# Side-chain substitutions in a minibinder against a DUF402 protein

The target was a DUF402 domain-containing protein.

Target sequence: MTPPTTFVRKRKRPTGCGLWPTYQLGTDEYGTWLFTPQHSRHRDGDGAFCEVAQTSPGGPGEHALHLVPRDGWWFATWRPSGVLVADVSTPPVLIGNEWTYVDLELDPYSRPDGSIGTMDWDDLAEARRNGLIDDTEHEAAVAASRTLEDHFTHATEPFGPHGWDRLKAAIALGLPPLTDFGEQPVDVAPL

Starting binder sequence: KMTKKELEIALKRAKHKYAKAKRLQADPNHIYYPGDDGAPEMIAATIKSQKARIARLKRLLKKV

Co-folded model of the target and the binder:
């Protein structure tokens, strides 16, 4: 049986969004697992406009397994290269057929060379100075990044073998790339 | 509809991202992995997109 299709809507403040289709593989104790095959397409734009892009950085050129946590301020992605990265975010919520979250700037990662860290502290600081992120969101973002770095360091599941096994299993399903997700309106309302 | 303040913040952020990408492109010690945002083709795409975004935001600010 082919898994149902859903979308991820990544919102950025003060404006901007990404929107991409994914196969919803199922839910377990860690959360909801999503998979976007390589060569799938997505929409990228800034608040007032959203257009189908052939490719964006980190997008449809490589398989992506995602995890929407049951209860957490992040959205995680595993890639075949061995990169594991999360967007620290508002807790993702399902609105209609779209998993929606606001990116809170920090990107904790684990790379194949063994390096673990968090990118874009300067972007978080800038967003805080500009009033785009309040005290609660700032504290949650910092805490989420620290928690994820700890989990990556200690291979705390699902960031140990479980997530990588799921990526391997998802690729083995041979699901077709998601290149035609309907003729949706080009304009996506700004956040 | 974006306010003038929101456009100014967006422009500042686009300039920041552009400058950051230009620094990474020029760094001979930059380490990256295939499919990573740091890969050379992804940095080049980011530079192109942020340059276009900067131009668009400047045009919108002239109308406010």
């Amino acid at each position: 049986m082919t898994p149902p299709t859903t979308f991820v809507r990544k919102r950025k403040r003060p404006t901007g969004c990404g929107l991409w289709p994914t196969y919803q593989l199922g839910t377990d104790e860690y959360g909801t697992w999503l998979f976007t095959p390589q060569h799938s397409r997505h929409r990228d734009g800034d608040g007032a406009f959203c257009e189908v892009a052939q490719t964006s950085p980190g997008g449809p050129g490589e398989h992506a397994l995602h995890l929407v946590p049951r209860d957490g301020w992040w959205f995680a992605t595993w890639r075949p290269s061995g990169v594991l990265v999360a967007d620290v975010s508002t807790p993702p919520v399902l609105i209609g057929n779209e998993w929606t979250y606001v990116d809170l700037e920090l990107d904790p990662y684990s790379r194949p060379d063994g390096s673990i860290g968090t990118m874009d502290w300067d972007d978080l600081a800038e967003a805080r100075r500009n009033g785009l992120i309040d005290d609660t969101e700032h504290e949650a973002a910092v805490a989420a990044s620290r928690t994820l770095e700890d989990h990556f360091t200690h291979a705390t599941e699902p960031f140990g073998p479980h997530g990588w096994d799921r990526l391997k299993a998802a690729i083995a399903l041979g699901l077709p790339p998601l290149t035609d997700f309907g003729e949706q309106p080009v304009d996506v309302a700004p956040l | 509809k974006m306010t003038k303040k929101e456009l100014e913040i967006a422009l500042k952020r686009a300039k920041h991202k552009y400058a950051k990408a230009k620094r990474l492109q020029a760094d001979p010690n930059h380490i990256y992995y295939p499919g990573d945002d740091g890969a050379p083709e992804m940095i080049a795409a980011t530079i192109k997109s942020q340059k276009a975004r900067i131009a668009r935001l400047k045009r919108l600010l002239k109308k406010v």

All structures and binding effects described here were predicted by computation, and none was measured in a laboratory.

## 1. K62A

With K62A in helix 2, the binder was predicted to bind about as well as the starting sequence. Neither lysine nor alanine made lasting contact with the target, which probably explains the indifference. The starting sequence remained the reference, the best design so far and the basis for the next.

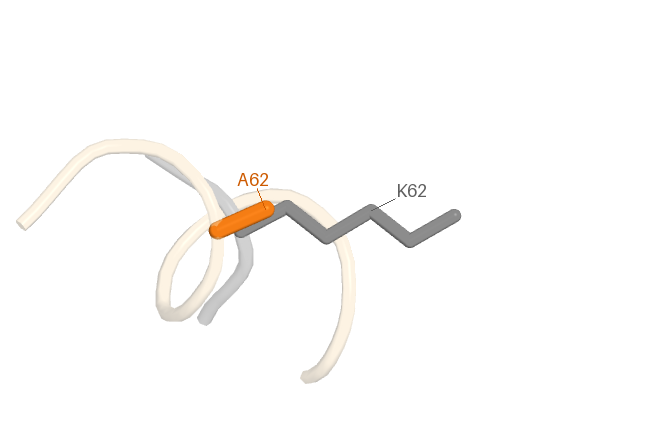
K62A is shown with the old side chain in gray and the new in orange; target residues, blue in close-ups, are too distant to appear here. Each close-up shows one of several predicted models, with close polar atoms joined by dashes; only those that persist from model to model count as bonds in the text.

## 2. K1I

With K1I, modelled binding came out about equal to that of the reference. The binder's first residue did not engage the target steadily, whether charged or hydrophobic, and the substitution was not kept.

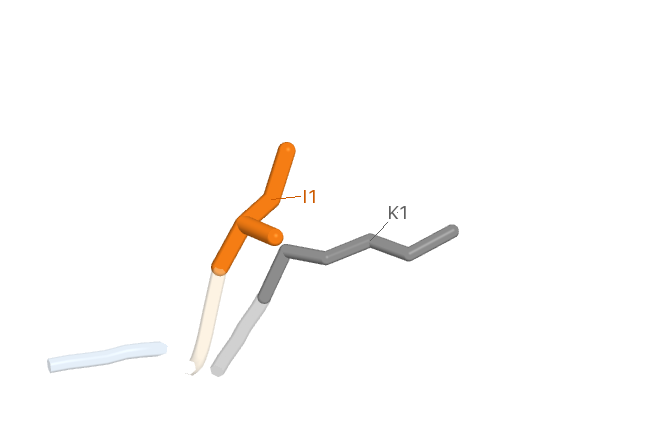
K1I has no target residue near enough to be drawn.

## 3. K20R

K20R, in helix 1, was predicted to make the binder neither tighter nor looser. Lysine formed salt bridges with target D120, D122 and D123, and arginine retained those with D120 and D123. Either positive side chain apparently suited this acidic cluster. The reference kept its lysine.

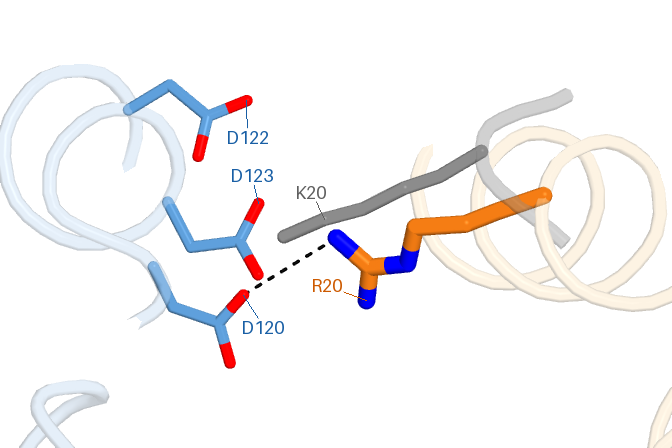
K20R is shown with target D120, D122 and D123.

## 4. E6Q/G38Y

For predicted binding, E6Q/G38Y was highly beneficial, and this design became the reference. In helix 1, residue 6 grazed target P14 as glutamate, and P14 and P190 as glutamine. In the loop between the helices, tyrosine reached lightly to target D120 and D123, where glycine had no lasting contact.

Elsewhere, binder Y32 gained a backbone hydrogen bond to target R111, while binder Y33 lost its hold on target D113. The faint contacts of the new side chains did not by themselves explain so large a gain.

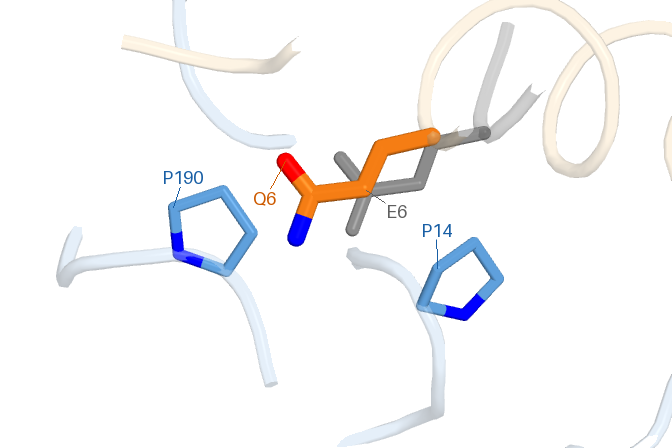
E6Q is shown with target P14 and P190.

## 5. K12R/R56H

After K12R/R56H, the computed affinity was lower, and the reference stood. Binder residue 12, in helix 1, hydrogen-bonded to target N130 as either lysine or arginine. In helix 2, R56 had rested against target F49 and paired with target E51, but the shorter, largely neutral histidine did neither. That loss was a plausible cause, although the substitutions were not tested separately.

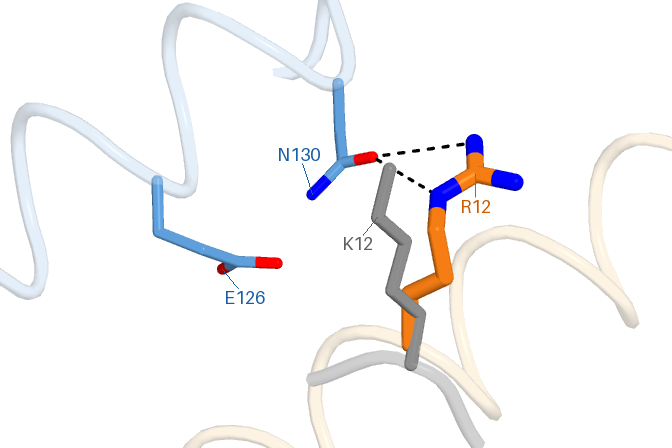
K12R is shown with target E126 and N130.

## 6. A10G/R56Q

With A10G/R56Q in place, the binder was expected to bind far worse, and both were discarded. A10 in helix 1 had nestled against target P14, which glycine scarcely reached, and neighboring binder I9 lost contact with target P14 and N130. Q56 still met target F49 but lacked the salt bridge to E51. Poorer packing, a more flexible helix and the missing charge could each have contributed.

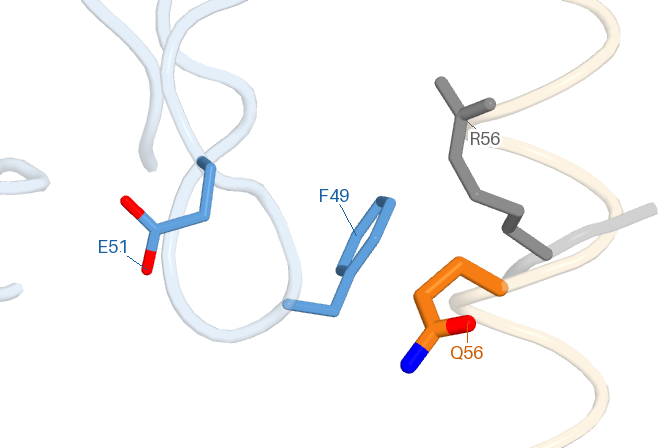
R56Q is shown with target F49 and E51.

## 7. R13Y/K20H

With R13Y/K20H, predicted binding came out far weaker than for the reference, which was retained. Binder R13, in helix 1, had formed salt bridges with target E105 and E126, hydrogen-bonded to the backbone of target R13 and D123, and lain against target A127 and L132. Binder K20 had engaged the acidic cluster.

The new design could not be placed reliably on the target, so its contacts were unknown. Removing positive charges that faced an acidic surface was the likely problem, but the share of each substitution was unresolved.

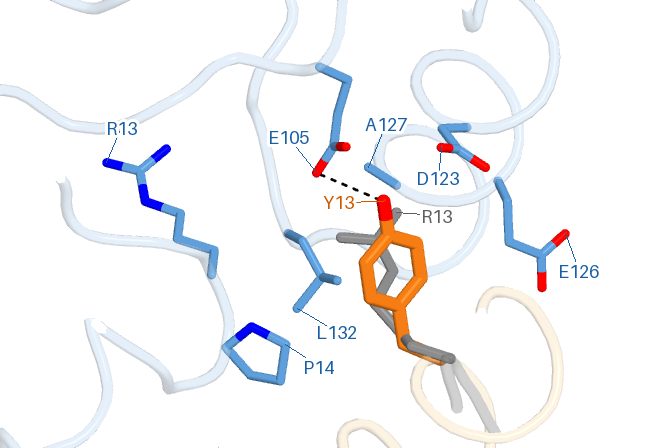
Binder R13Y is shown with target R13, P14, E105, D123, E126, A127 and L132.

## 8. M42T/L60V

M42T/L60V, both in helix 2, gave a looser binder in the prediction and was set aside. Threonine lost methionine's glancing contact with target S56, while valine, like leucine, lay against target F49. These small changes explained little. Both new residues are beta-branched and may have made the helix less stable.

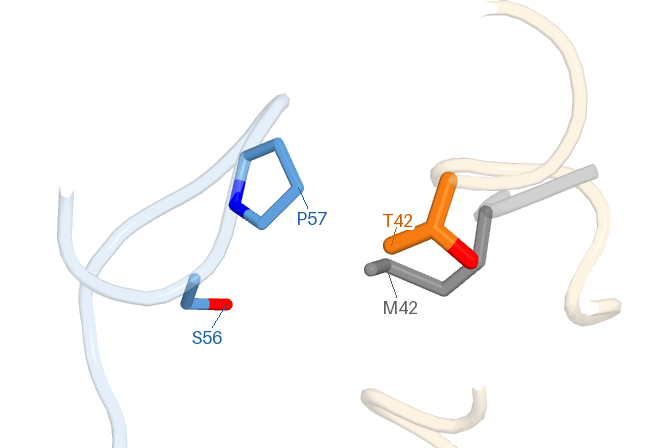
M42T is shown with target S56 and P57.

## 9. D37K

For modelled binding, D37K was beneficial, and the design became the new reference. Aspartate at this loop position had no steady partner, whereas lysine formed salt bridges with target D107 and D120 and lay along target M119. The binder also shifted on the target, pairing its K17 with target E105 and its D36 with target R111, while its Y32 lost the backbone hydrogen bond. Reversing the charge probably matched the loop better to its acidic surroundings.

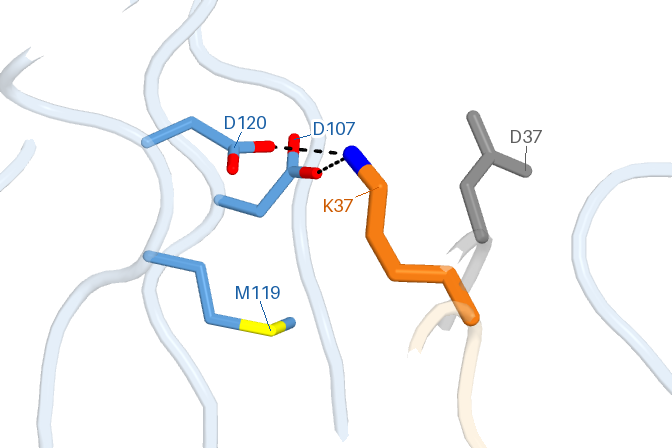
D37K is shown with target D107, M119 and D120.

## 10. I9F

After I9F, the predicted affinity was lower, so isoleucine stayed. In helix 1, I9 had fitted against target P14, N130 and L132, which phenylalanine only brushed. Binder R13 also lost its hydrogen bond to the backbone of target R13. The ring was hydrophobic but apparently a poor match in shape.

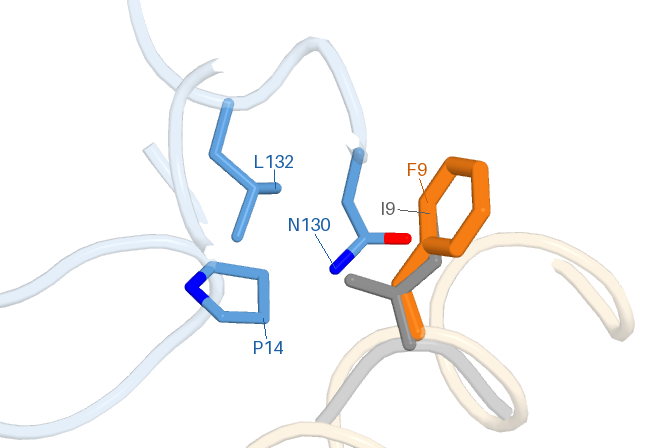
I9F is shown with target P14, N130 and L132.

## 11. G35Y/A55K

Carrying G35Y/A55K, the binder was expected to bind much as before, and the reference was unchanged. Loop residue 35 skimmed target G58, G59 and P60 as glycine, and G58, G59 and E62 as tyrosine. Residue 55, in helix 2, had no lasting target contact in either form. Neither larger side chain found a firm partner.

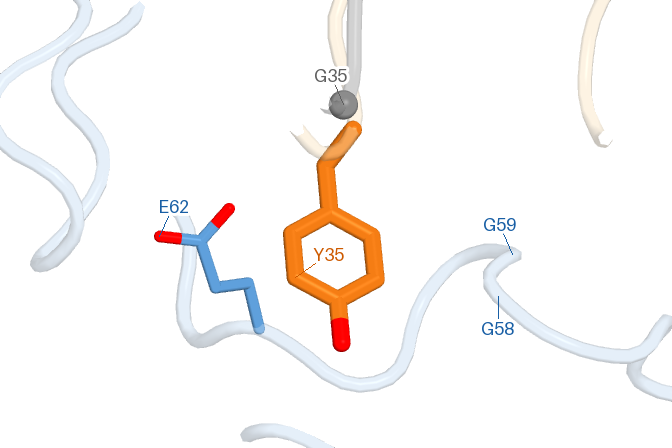
G35Y is shown with target G58, G59 and E62.

## 12. K37H

With K37H, computed binding came out far weaker, and lysine was retained. Histidine packed against target V85, D107 and M119, but the salt bridges to D107 and D120 disappeared. Gains elsewhere, including a hydrogen bond from binder Y33 to target D113, did not compensate. This suggested that position 37 depended on lysine's charge and reach more than on packing.

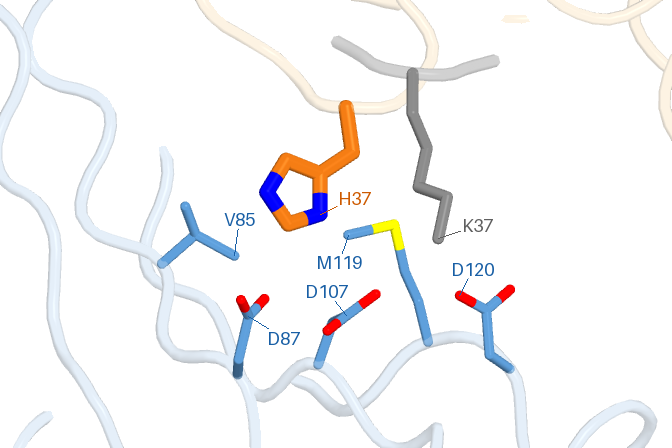
K37H is shown with target V85, D87, D107, M119 and D120.

## 13. Q6E

Q6E left the binder neither tighter nor looser in the prediction, and the reference kept Q6. Glutamine had rested on target P190, while glutamate only grazed target P14. Because restoring the original residue made little difference, G38Y probably supplied most of the gain in design 4, although this comparison was made with D37K present.

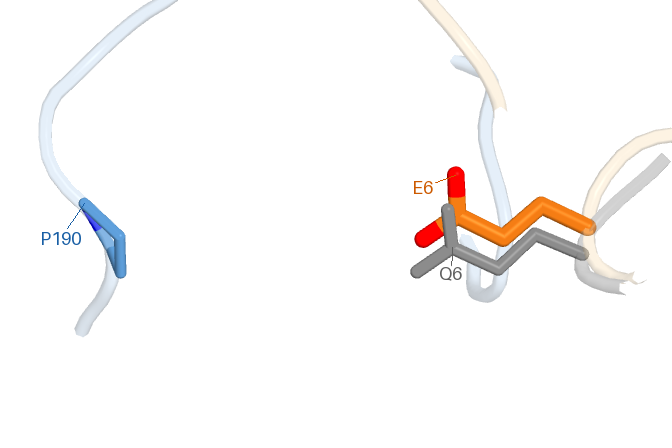
Q6E is shown with target P190.

## 14. M2L/M42F

For predicted binding, M2L/M42F was severely detrimental, and neither substitution was kept. Near the binder's amino terminus, leucine preserved methionine's contacts with target T15 and P190. F42 met target G59 and P60, where M42 had lacked a steady partner. However, binder Y33 lost target P112, and binder Y38 lost its packing and hydrogen bond with target D120. The bulky ring may have disturbed the binder's loop, but a cost from M2L could not be excluded.

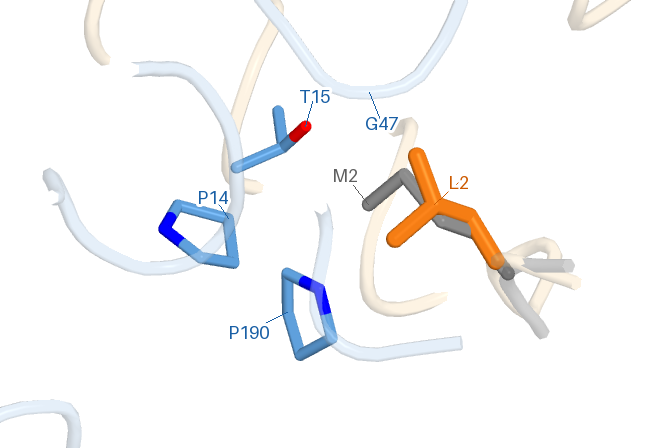
M2L is shown with target P14, T15, G47 and P190.

## 15. M2L/I9E

After M2L/I9E, the modelled affinity was lower, and the reference stood. L2 kept target T15 but lost P190, while E9 kept target P14 but lost N130 and L132. As with I9F, binder R13 lost its hydrogen bond to the backbone of target R13. A carboxylate plausibly suited this largely nonpolar patch poorly, although its effect was not separated from that of M2L.

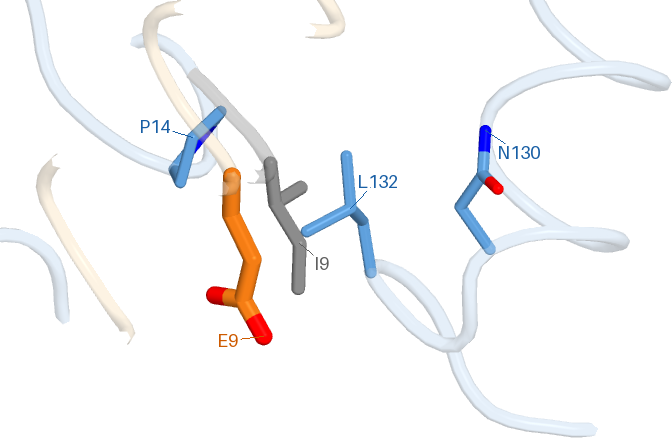
I9E is shown with target P14, N130 and L132.

## 16. H16F

With H16F in helix 1, the binder was predicted to bind better, and the substitution was kept. Histidine had hydrogen-bonded to target D123 and leaned on target E126. Phenylalanine gave up that bond but packed across target D122, D123 and E126, while binder K17 gained a salt bridge to D123. Acidic side chains also contain nonpolar carbons, and the ring may have covered these while leaving a carboxylate available to the lysine.

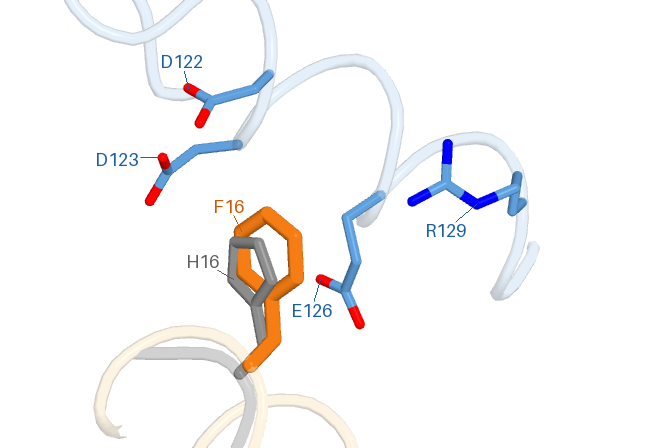
H16F is shown with target D122, D123, E126 and R129.

## What the target wants from a binder

The best design overall was design 16, which carried E6Q/H16F/D37K/G38Y. It was predicted to bind far better than the starting sequence, and its interface was modelled with confidence.

Final binder sequence: KMTKKQLEIALKRAKFKYAKAKRLQADPNHIYYPGDKYAPEMIAATIKSQKARIARLKRLLKKV

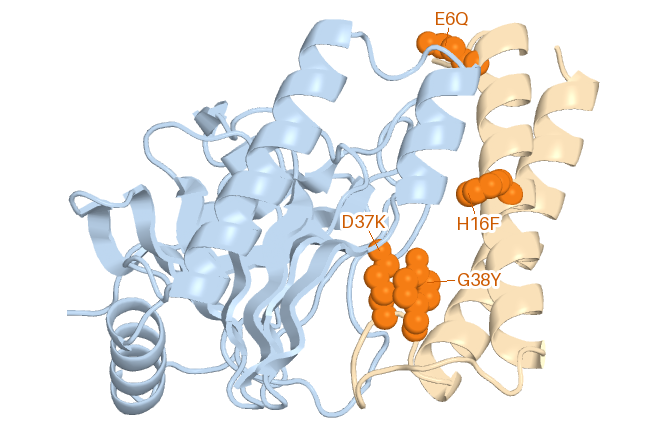
The final complex shows the target in pale blue and the binder in pale orange, with side chains that differ from the start as orange spheres.

The predictions favored long, positive side chains facing the target's acidic surface. Binder R13 paired with target E105 and E126, K17 with target E105 and D123, K20 with target D120, D122 and D123, and K37 with target D107 and D120. Arginine served about as well at position 20.

Around these charges, they favored well-fitted packing. On helix 1, this meant I9 and A10 against target P14, and F16 across the target's acidic helix. In the binder's loop, Y38 lay on target M119 and D120. Y33 covered target V83 and R111 to D113, and D36 paired with target R111, although neither binder residue was varied.

The predictions argued against histidine at binder position 37 and phenylalanine at 9. Paired substitutions gave less specific warnings against removing the charges at 13 and 20 or at 56, and against glycine at 10, glutamate at 9 or replacing the methionines at 2 and 42. The substitutions tried at positions 1, 6, 35, 55 and 62 appeared to matter little.